The target is a STAS domain-containing protein from Micrococcales, possibly a single domain of it. Its binding site spans helices and loops, where nonpolar side chains lie among polar and acidic ones.

Target sequence: MGARHASGGVRVARQGSLWVMWGDIDFSVTHSVRDQLAATLDGRAKTVDLSRVTFMDSSGLHLILMDVTMETRPRLVGTPDAVLDLLEMSGALELVELIDEIPPAEAPERAPRTRFEPPPIVG

Starting design, an 87-residue minibinder: SGFWEELEKILKELVEEKYHKKIIDFAEELKEKAEKLGATLTVDSSKDGIVFFTIMKGNRPTLFIVFPDEKIDEVLEKLRKLLKAAN

A model of the two together, with the target as the first chain:
Amino acid sequence: MGARHASGGVRVARQGSLWVMWGDIDFSVTHSVRDQLAATLDGRAKTVDLSRVTFMDSSGLHLILMDVTMETRPRLVGTPDAVLDLLEMSGALELVELIDEIPPAEAPERAPRTRFEPPPIVG
Amino acid sequence: SGFWEELEKILKELVEEKYHKKIIDFAEELKEKAEKLGATLTVDSSKDGIVFFTIMKGNRPTLFIVFPDEKIDEVLEKLRKLLKAAN
Repeated sequence: MGARHASGGVRVARQGSLWVMWGDIDFSVTHSVRDQLAATLDGRAKTVDLSRVTFMDSSGLHLILMDVTMETRPRLVGTPDAVLDLLEMSGALELVELIDEIPPAEAPERAPRTRFEPPPIVG
Repeated sequence: SGFWEELEKILKELVEEKYHKKIIDFAEELKEKAEKLGATLTVDSSKDGIVFFTIMKGNRPTLFIVFPDEKIDEVLEKLRKLLKAAN
């Protein structure tokens, strides 16, 4: 392969709860990955690592907000200034949580739990 | 089929009636701007009624996001500044 792709990409981790993005995130990237990413959504907040993103347009922003609700906001890690400007321009700052580090992965458990559910009784 | 039909469907199904006029009024402003720019305007929503408007000029999307909640006036004021700056 003589030339590297000049655009960017998205990779999923942690069974879809972590998206890692890099490079130029525009329509050429977003249209190719949208259905794959949509299939990973399970109603939980996702984390999006933007630390290697060099450019993003509104299609990239719309991809990040794909399953946002007023109660469930994506957490954005390492958000570049250009993406911060896009968030502000689009009115999306209130739809996201800006964080400094990827949260630790929770250890795999037999079933997901909230702090308001008692642990299951095991024999 | 058209933009207005899709917006009415979203509002009827997902947005409390008290926010409908404010969102429709803003959509009219977007439509006027899109026409002046020679751009297209589309709409969709989250499953809980956050409204996404897109003005597409060529391959350049501009996204305007409206929350149908008590802060809607504050959001619309910011979005109108964004709309004023759009070219």

All structures and effects on binding here are computed, and none has been tested by experiment. Each mutant makes one change to the template, the best binder design so far.

## Lys47Leu

Is the Lys47Leu mutant going to bind the target worse? Yes, it is predicted to. Lys47, in a binder loop, only grazes the target's Asp67 and Thr69, yet with leucine no reliable bound arrangement emerges. A nonpolar side chain may suit these polar neighbours less well than a positive one.

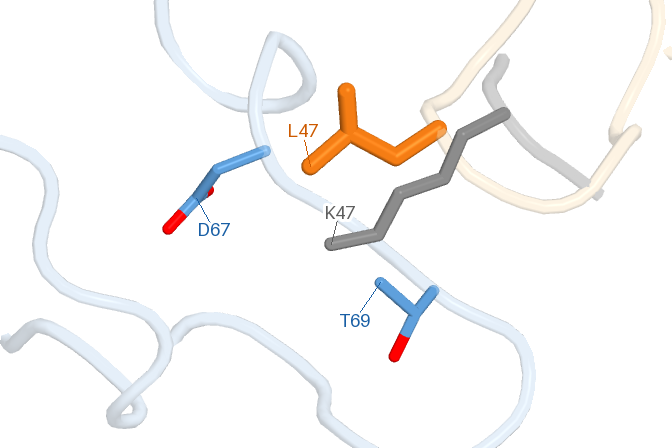
Lys47Leu, with the old side chain in gray, the new one in orange, and target Asp67 and Thr69 in blue. Throughout, dashed lines are the polar contacts of just the one model drawn; the text follows the consensus of the predictions, so the two can differ.

## Asp44Glu

How does Asp44Glu affect recognition of the target? Predicted recognition looks essentially the same. On the binder's first strand, Asp44 brushes target His62, whereas the longer glutamate forms a salt bridge with target Arg34. Binder Ile65 also gains contact with target Ser90. These additions bring no clear benefit, and the template keeps aspartate.

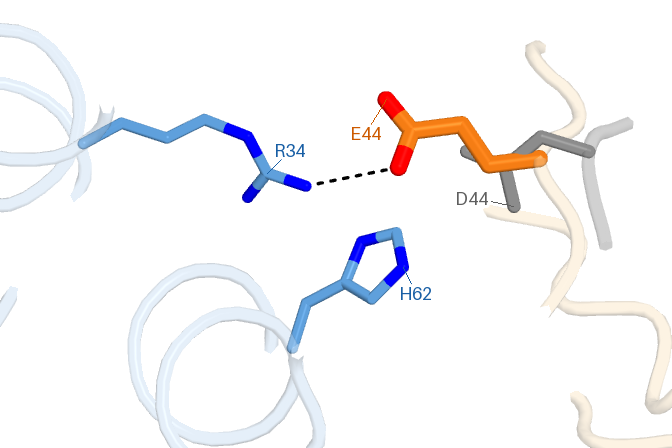
Asp44Glu with target Arg34 and His62.

## Leu79Glu

Is the Leu79Glu mutant a poorer binder than the template? Yes, it is modelled as poorer. Leu79, on the binder's third helix, lightly touches target Ser90 and Gly91, and the mutant cannot be placed with confidence. The likely cost is a charge brought against a surface with nothing to balance it.

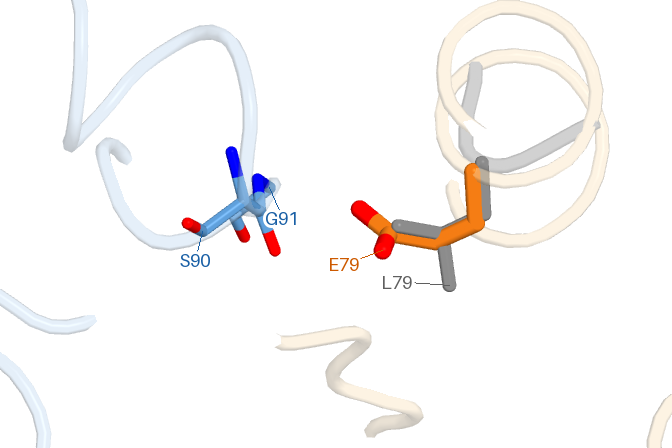
Leu79Glu, overlaid on the template's pose, beside target Ser90 and Gly91.

## Leu63Ile

Should Leu63Ile be avoided? Yes, predicted binding drops. Leu63, on the binder's third strand, rests against target Leu61 and His62, while isoleucine leaves the binding mode uncertain. The two side chains match in size and are both nonpolar, so the position of the branch probably matters to the fit.

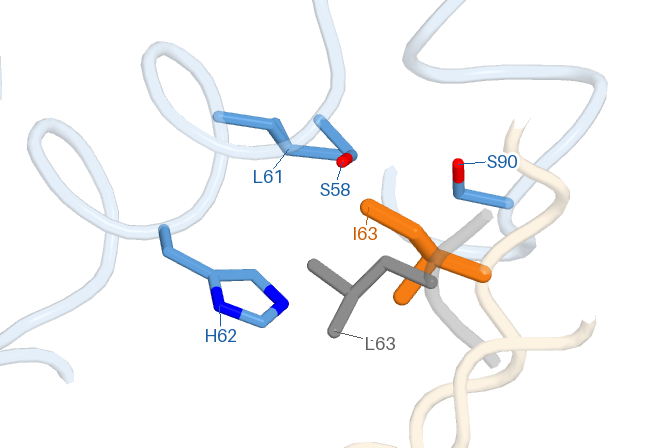
Leu63Ile among target Ser58, Leu61, His62 and Ser90.

## Asp48Asn

Is Asp48Asn an upgrade for binding? No, it is a predicted downgrade. The binder's loop residue Asp48 lies against target Thr69 and hydrogen-bonds to the backbone of target Met70. Asparagine gives no convincing complex despite its similar shape, which suggests that the charged carboxylate is the better partner for that backbone.

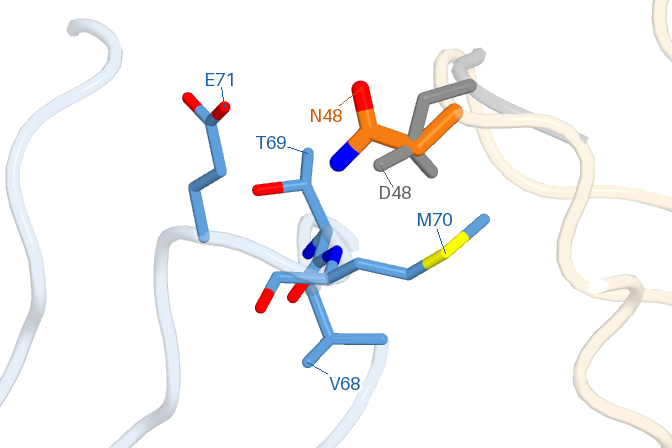
Asp48Asn, overlaid on the template's pose, near target Val68, Thr69, Met70 and Glu71.

## Ile65Val

Any binding penalty from Ile65Val? None; it brings a large predicted bonus. On the binder's third strand, Ile65 contacts target Leu95. Valine instead sits against target Gly91 and Ala92 and makes a backbone-to-backbone hydrogen bond with target Ser90. Being one carbon smaller may let the strand draw close enough to pair.

Elsewhere, binder Ile50 picks up target Leu95, while binder Phe52 loses its contacts with target His62 and Leu65. This mutant becomes the template.

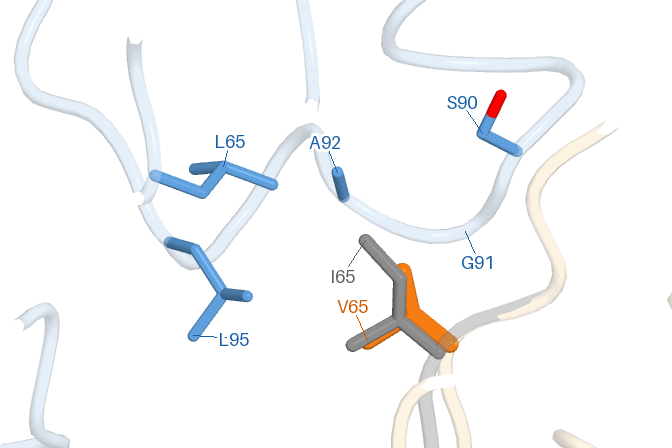
Ile65Val with target Leu65, Ser90, Gly91, Ala92 and Leu95.

## Ser46Asn

Will the Ser46Asn mutant bind the target worse? Yes, far worse, by prediction. Ser46, on the binder's first strand, makes only glancing contact with target Val68, and asparagine yields no dependable placement. So slight a contact does not explain the loss, though there may be little room for a larger side chain.

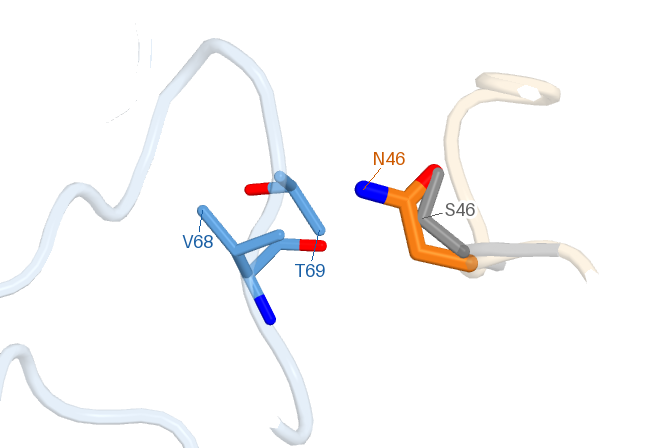
Ser46Asn, overlaid on the template's pose, beside target Val68 and Thr69.

## Leu82Glu

What does Leu82Glu do to recognition of the target? Predicted recognition suffers badly. Leu82, on the binder's third helix, leans on target Met89, and with glutamate the binder finds no well-defined position. A carboxylate is presumably a poor neighbour for methionine, which cannot replace the water that a charge gives up on burial.

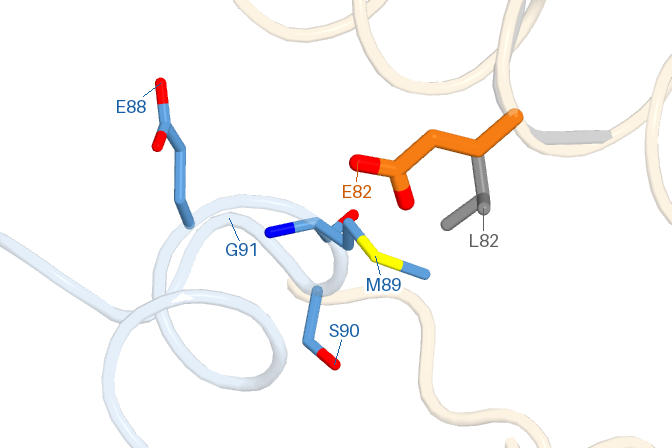
Leu82Glu, overlaid on the template's pose, near target Glu88, Met89, Ser90 and Gly91.

## Phe67Ile

Does Phe67Ile make a poorer binder than the template? No, it is expected to make a far better one. In the binder loop after the third strand, Phe67 touches target Met70 and Leu95, of which isoleucine keeps only Leu95. Meanwhile, binder Lys71 gains a salt bridge with target Glu94, and binder Leu79 settles against target Ser90.

Replacing the bulky ring may let neighbouring parts of the binder sit closer while preserving a nonpolar contact. The change joins Val65 in the template.

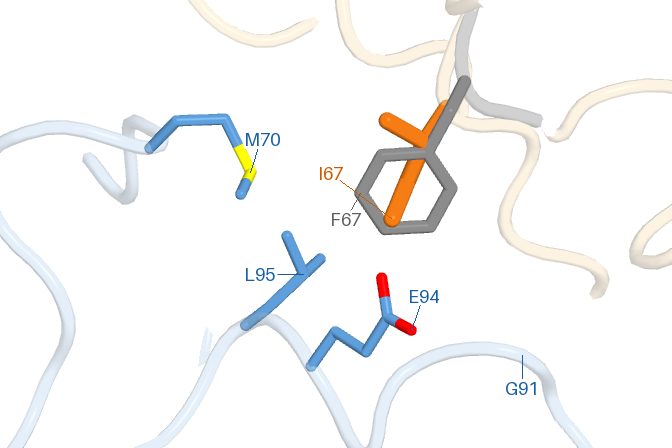
Phe67Ile with target Met70, Gly91, Glu94 and Leu95.

## Phe64Asn

Is Phe64Asn a change to avoid? Yes, computed binding drops sharply. Either residue at this third-strand position only skims target Ser90, but in the mutant binder Val65 loses target Gly91 and binder Leu79 loses target Ser90. Binder Phe52 gains target His62. The effect seems indirect: the ring at position 64 may support the binder's own fold.

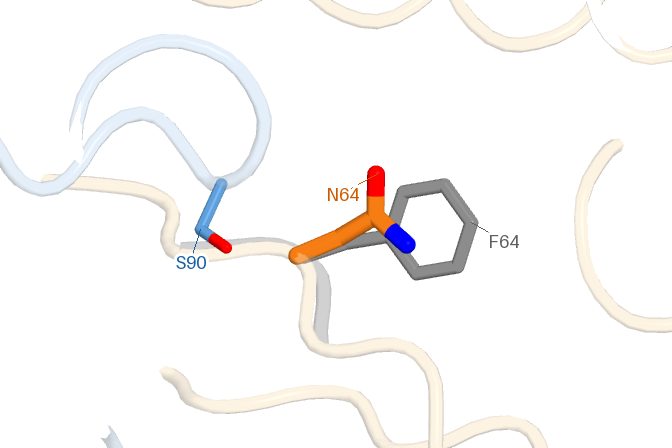
Phe64Asn beside target Ser90.

## Phe52Tyr

Is Phe52Tyr an upgrade over the template? No, it is a downgrade in predicted binding. In the current template, Phe52 on the second strand contacts target Leu65 and Leu95, while tyrosine retains only Leu65. Its added hydroxyl may be awkward to accommodate on this nonpolar patch.

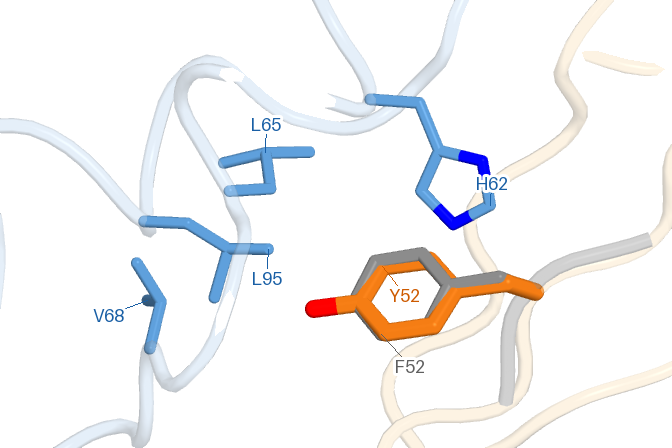
Phe52Tyr among target His62, Leu65, Val68 and Leu95.

## Leu82Pro

Does Leu82Pro carry a binding penalty? None is predicted, and no bonus either. Proline keeps leucine's contact with target Met89, and binder Ile67 gains one with target Met70. Proline often disrupts helices, but may be tolerated this near the chain's end. Set beside glutamate, it suggests that nonpolar character matters more here than shape. The template keeps leucine.

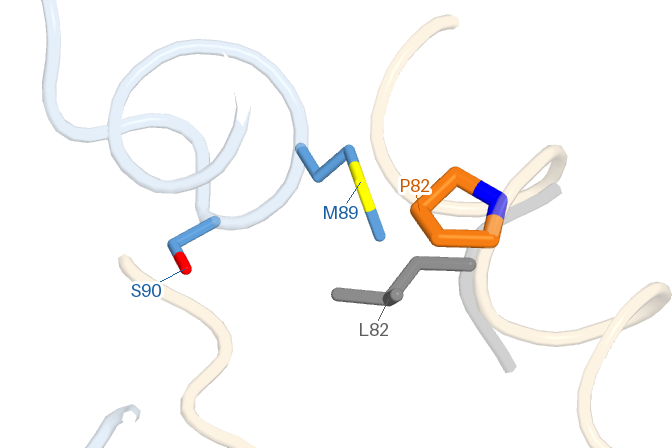
Leu82Pro with target Met89 and Ser90.

## Ile50Trp

Is the Ile50Trp mutant going to bind worse? Yes, it is modelled as far worse. Ile50, on the binder's second strand, meets target Thr69, Met70 and Leu95. Tryptophan keeps these and adds target Val68, but binder Asp48 ends up near the like-charged target Glu71, and binder Lys71 loses its salt bridge with target Glu94. The large ring probably displaces the surrounding interface.

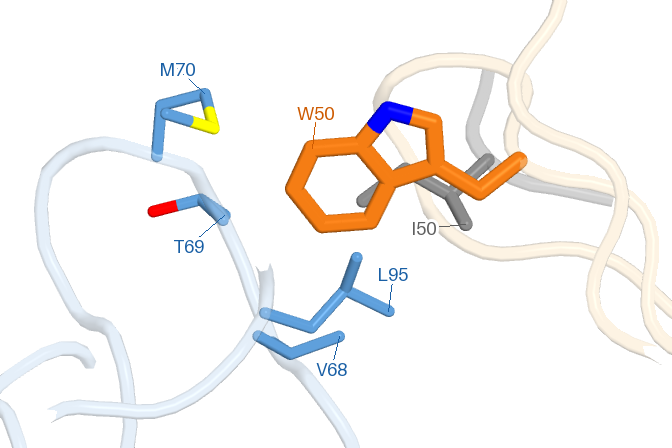
Ile50Trp among target Val68, Thr69, Met70 and Leu95.

## Ile50Arg

How well does the binder recognise the target with Ile50Arg? Recognition is predicted to suffer greatly. Where isoleucine fits against target Thr69, Met70 and Leu95, arginine gives no trustworthy complex. Its length and charge both seem ill suited to this largely nonpolar spot.

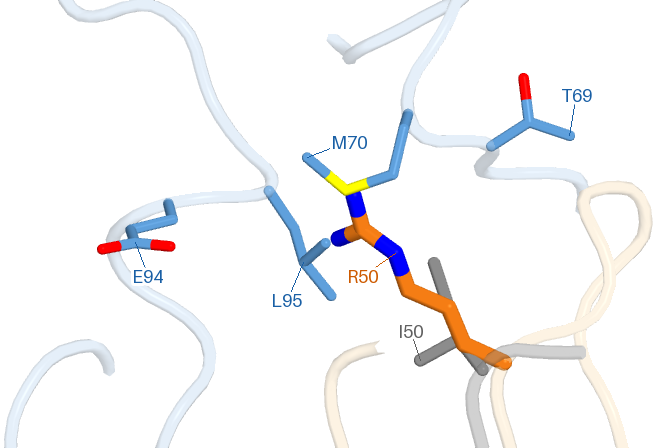
Ile50Arg, overlaid on the template's pose, near target Thr69, Met70, Glu94 and Leu95.

## Asp48Ser

Is the Asp48Ser mutant a poorer binder than the template? Yes, far poorer in the prediction. Serine still touches target Thr69 but lacks aspartate's hydrogen bond to the target's Met70 backbone. Binder Ile50 loses target Thr69 and Met70, and binder Val65 loses target Gly91, though binder Phe52 gains target His62. Together with the asparagine result, this suggests that aspartate's carboxylate anchors the loop.

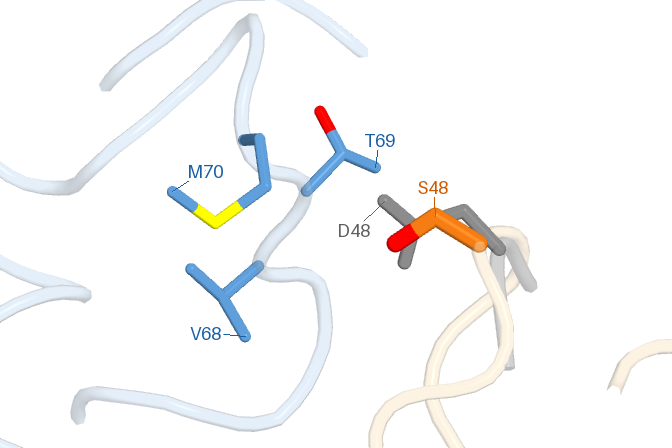
Asp48Ser with target Val68, Thr69 and Met70.

## Val75Lys

Should Val75Lys be avoided? No, it boosts predicted binding. Val75, on the binder's third helix, has no consistent contact with the target, whereas lysine reaches target Glu94 to form a salt bridge. Binder Lys71 gives up its own bridge to that glutamate, and binder Ile67 now lies against it. Position 75 may simply be the better place from which to supply the charge. The change is carried into the template.

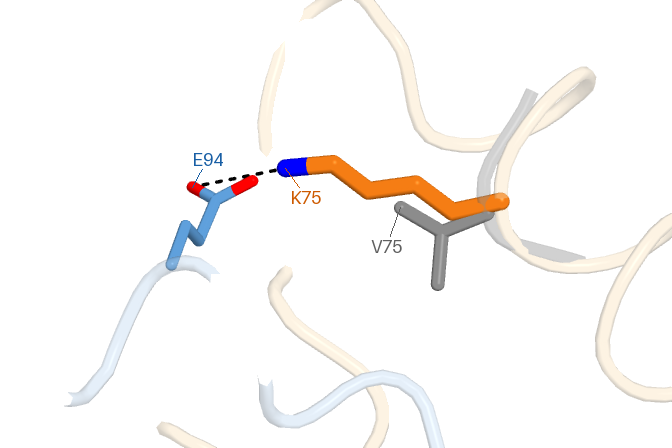
Val75Lys beside target Glu94.

## Ile50Val

Is Ile50Val an upgrade for binding? No, it is a predicted sideways move. Binder Ile50 now contacts target Met70 and Leu95, and the shorter valine keeps only Leu95. Binder Phe52 gains target Leu95, while binder Leu82 loses target Met89. A compact nonpolar side chain appears sufficient here, and isoleucine stays.

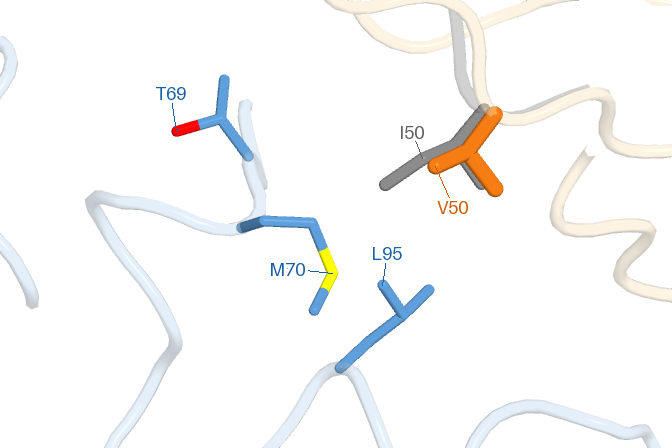
Ile50Val with target Thr69, Met70 and Leu95.

## What the target wants from a binder

The best design of the series combines Ile65Val, Phe67Ile and Val75Lys. It has a confidently modelled interface and is predicted to bind far better than the starting design.

Its sequence: SGFWEELEKILKELVEEKYHKKIIDFAEELKEKAEKLGATLTVDSSKDGIVFFTIMKGNRPTLFVVIPDEKIDEKLEKLRKLLKAAN

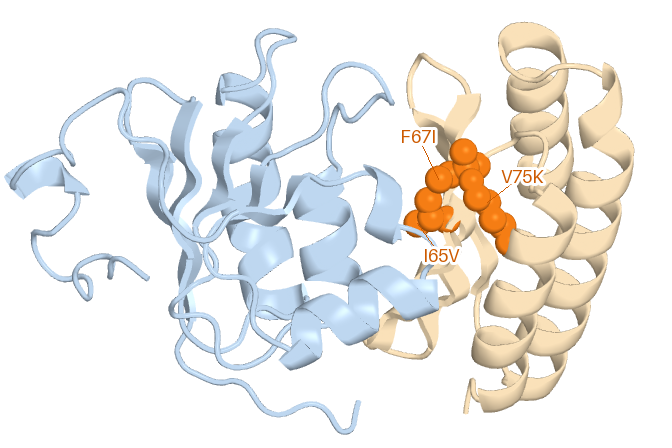
The whole final complex, with the target in pale blue, the binder in pale orange, and the side chains that differ from the start as orange spheres.

The predictions favor compact nonpolar side chains around the target's Gly91, Ala92 and Leu95: valine at binder position 65, whose backbone pairs with target Ser90, isoleucine at 67, and isoleucine or valine at 50. Binder Leu63 and Phe52 extend this surface over target Leu61, His62 and Leu65, while binder Leu79 and a nonpolar residue at 82 cover target Ser90 and Met89. The favored polar anchors are binder Asp48, for the backbone of target Met70, and binder Lys75, for target Glu94.

In the binder, the predictions argue against tryptophan or arginine at 50, negative charge at 79 or 82, and loss of the carboxylate at 48. Even the conservative Leu63Ile and Phe52Tyr are disfavored. They also favor keeping binder Ser46, Lys47 and Phe64, where the replacements tried are costly although the original residues scarcely touch the target in the templates concerned.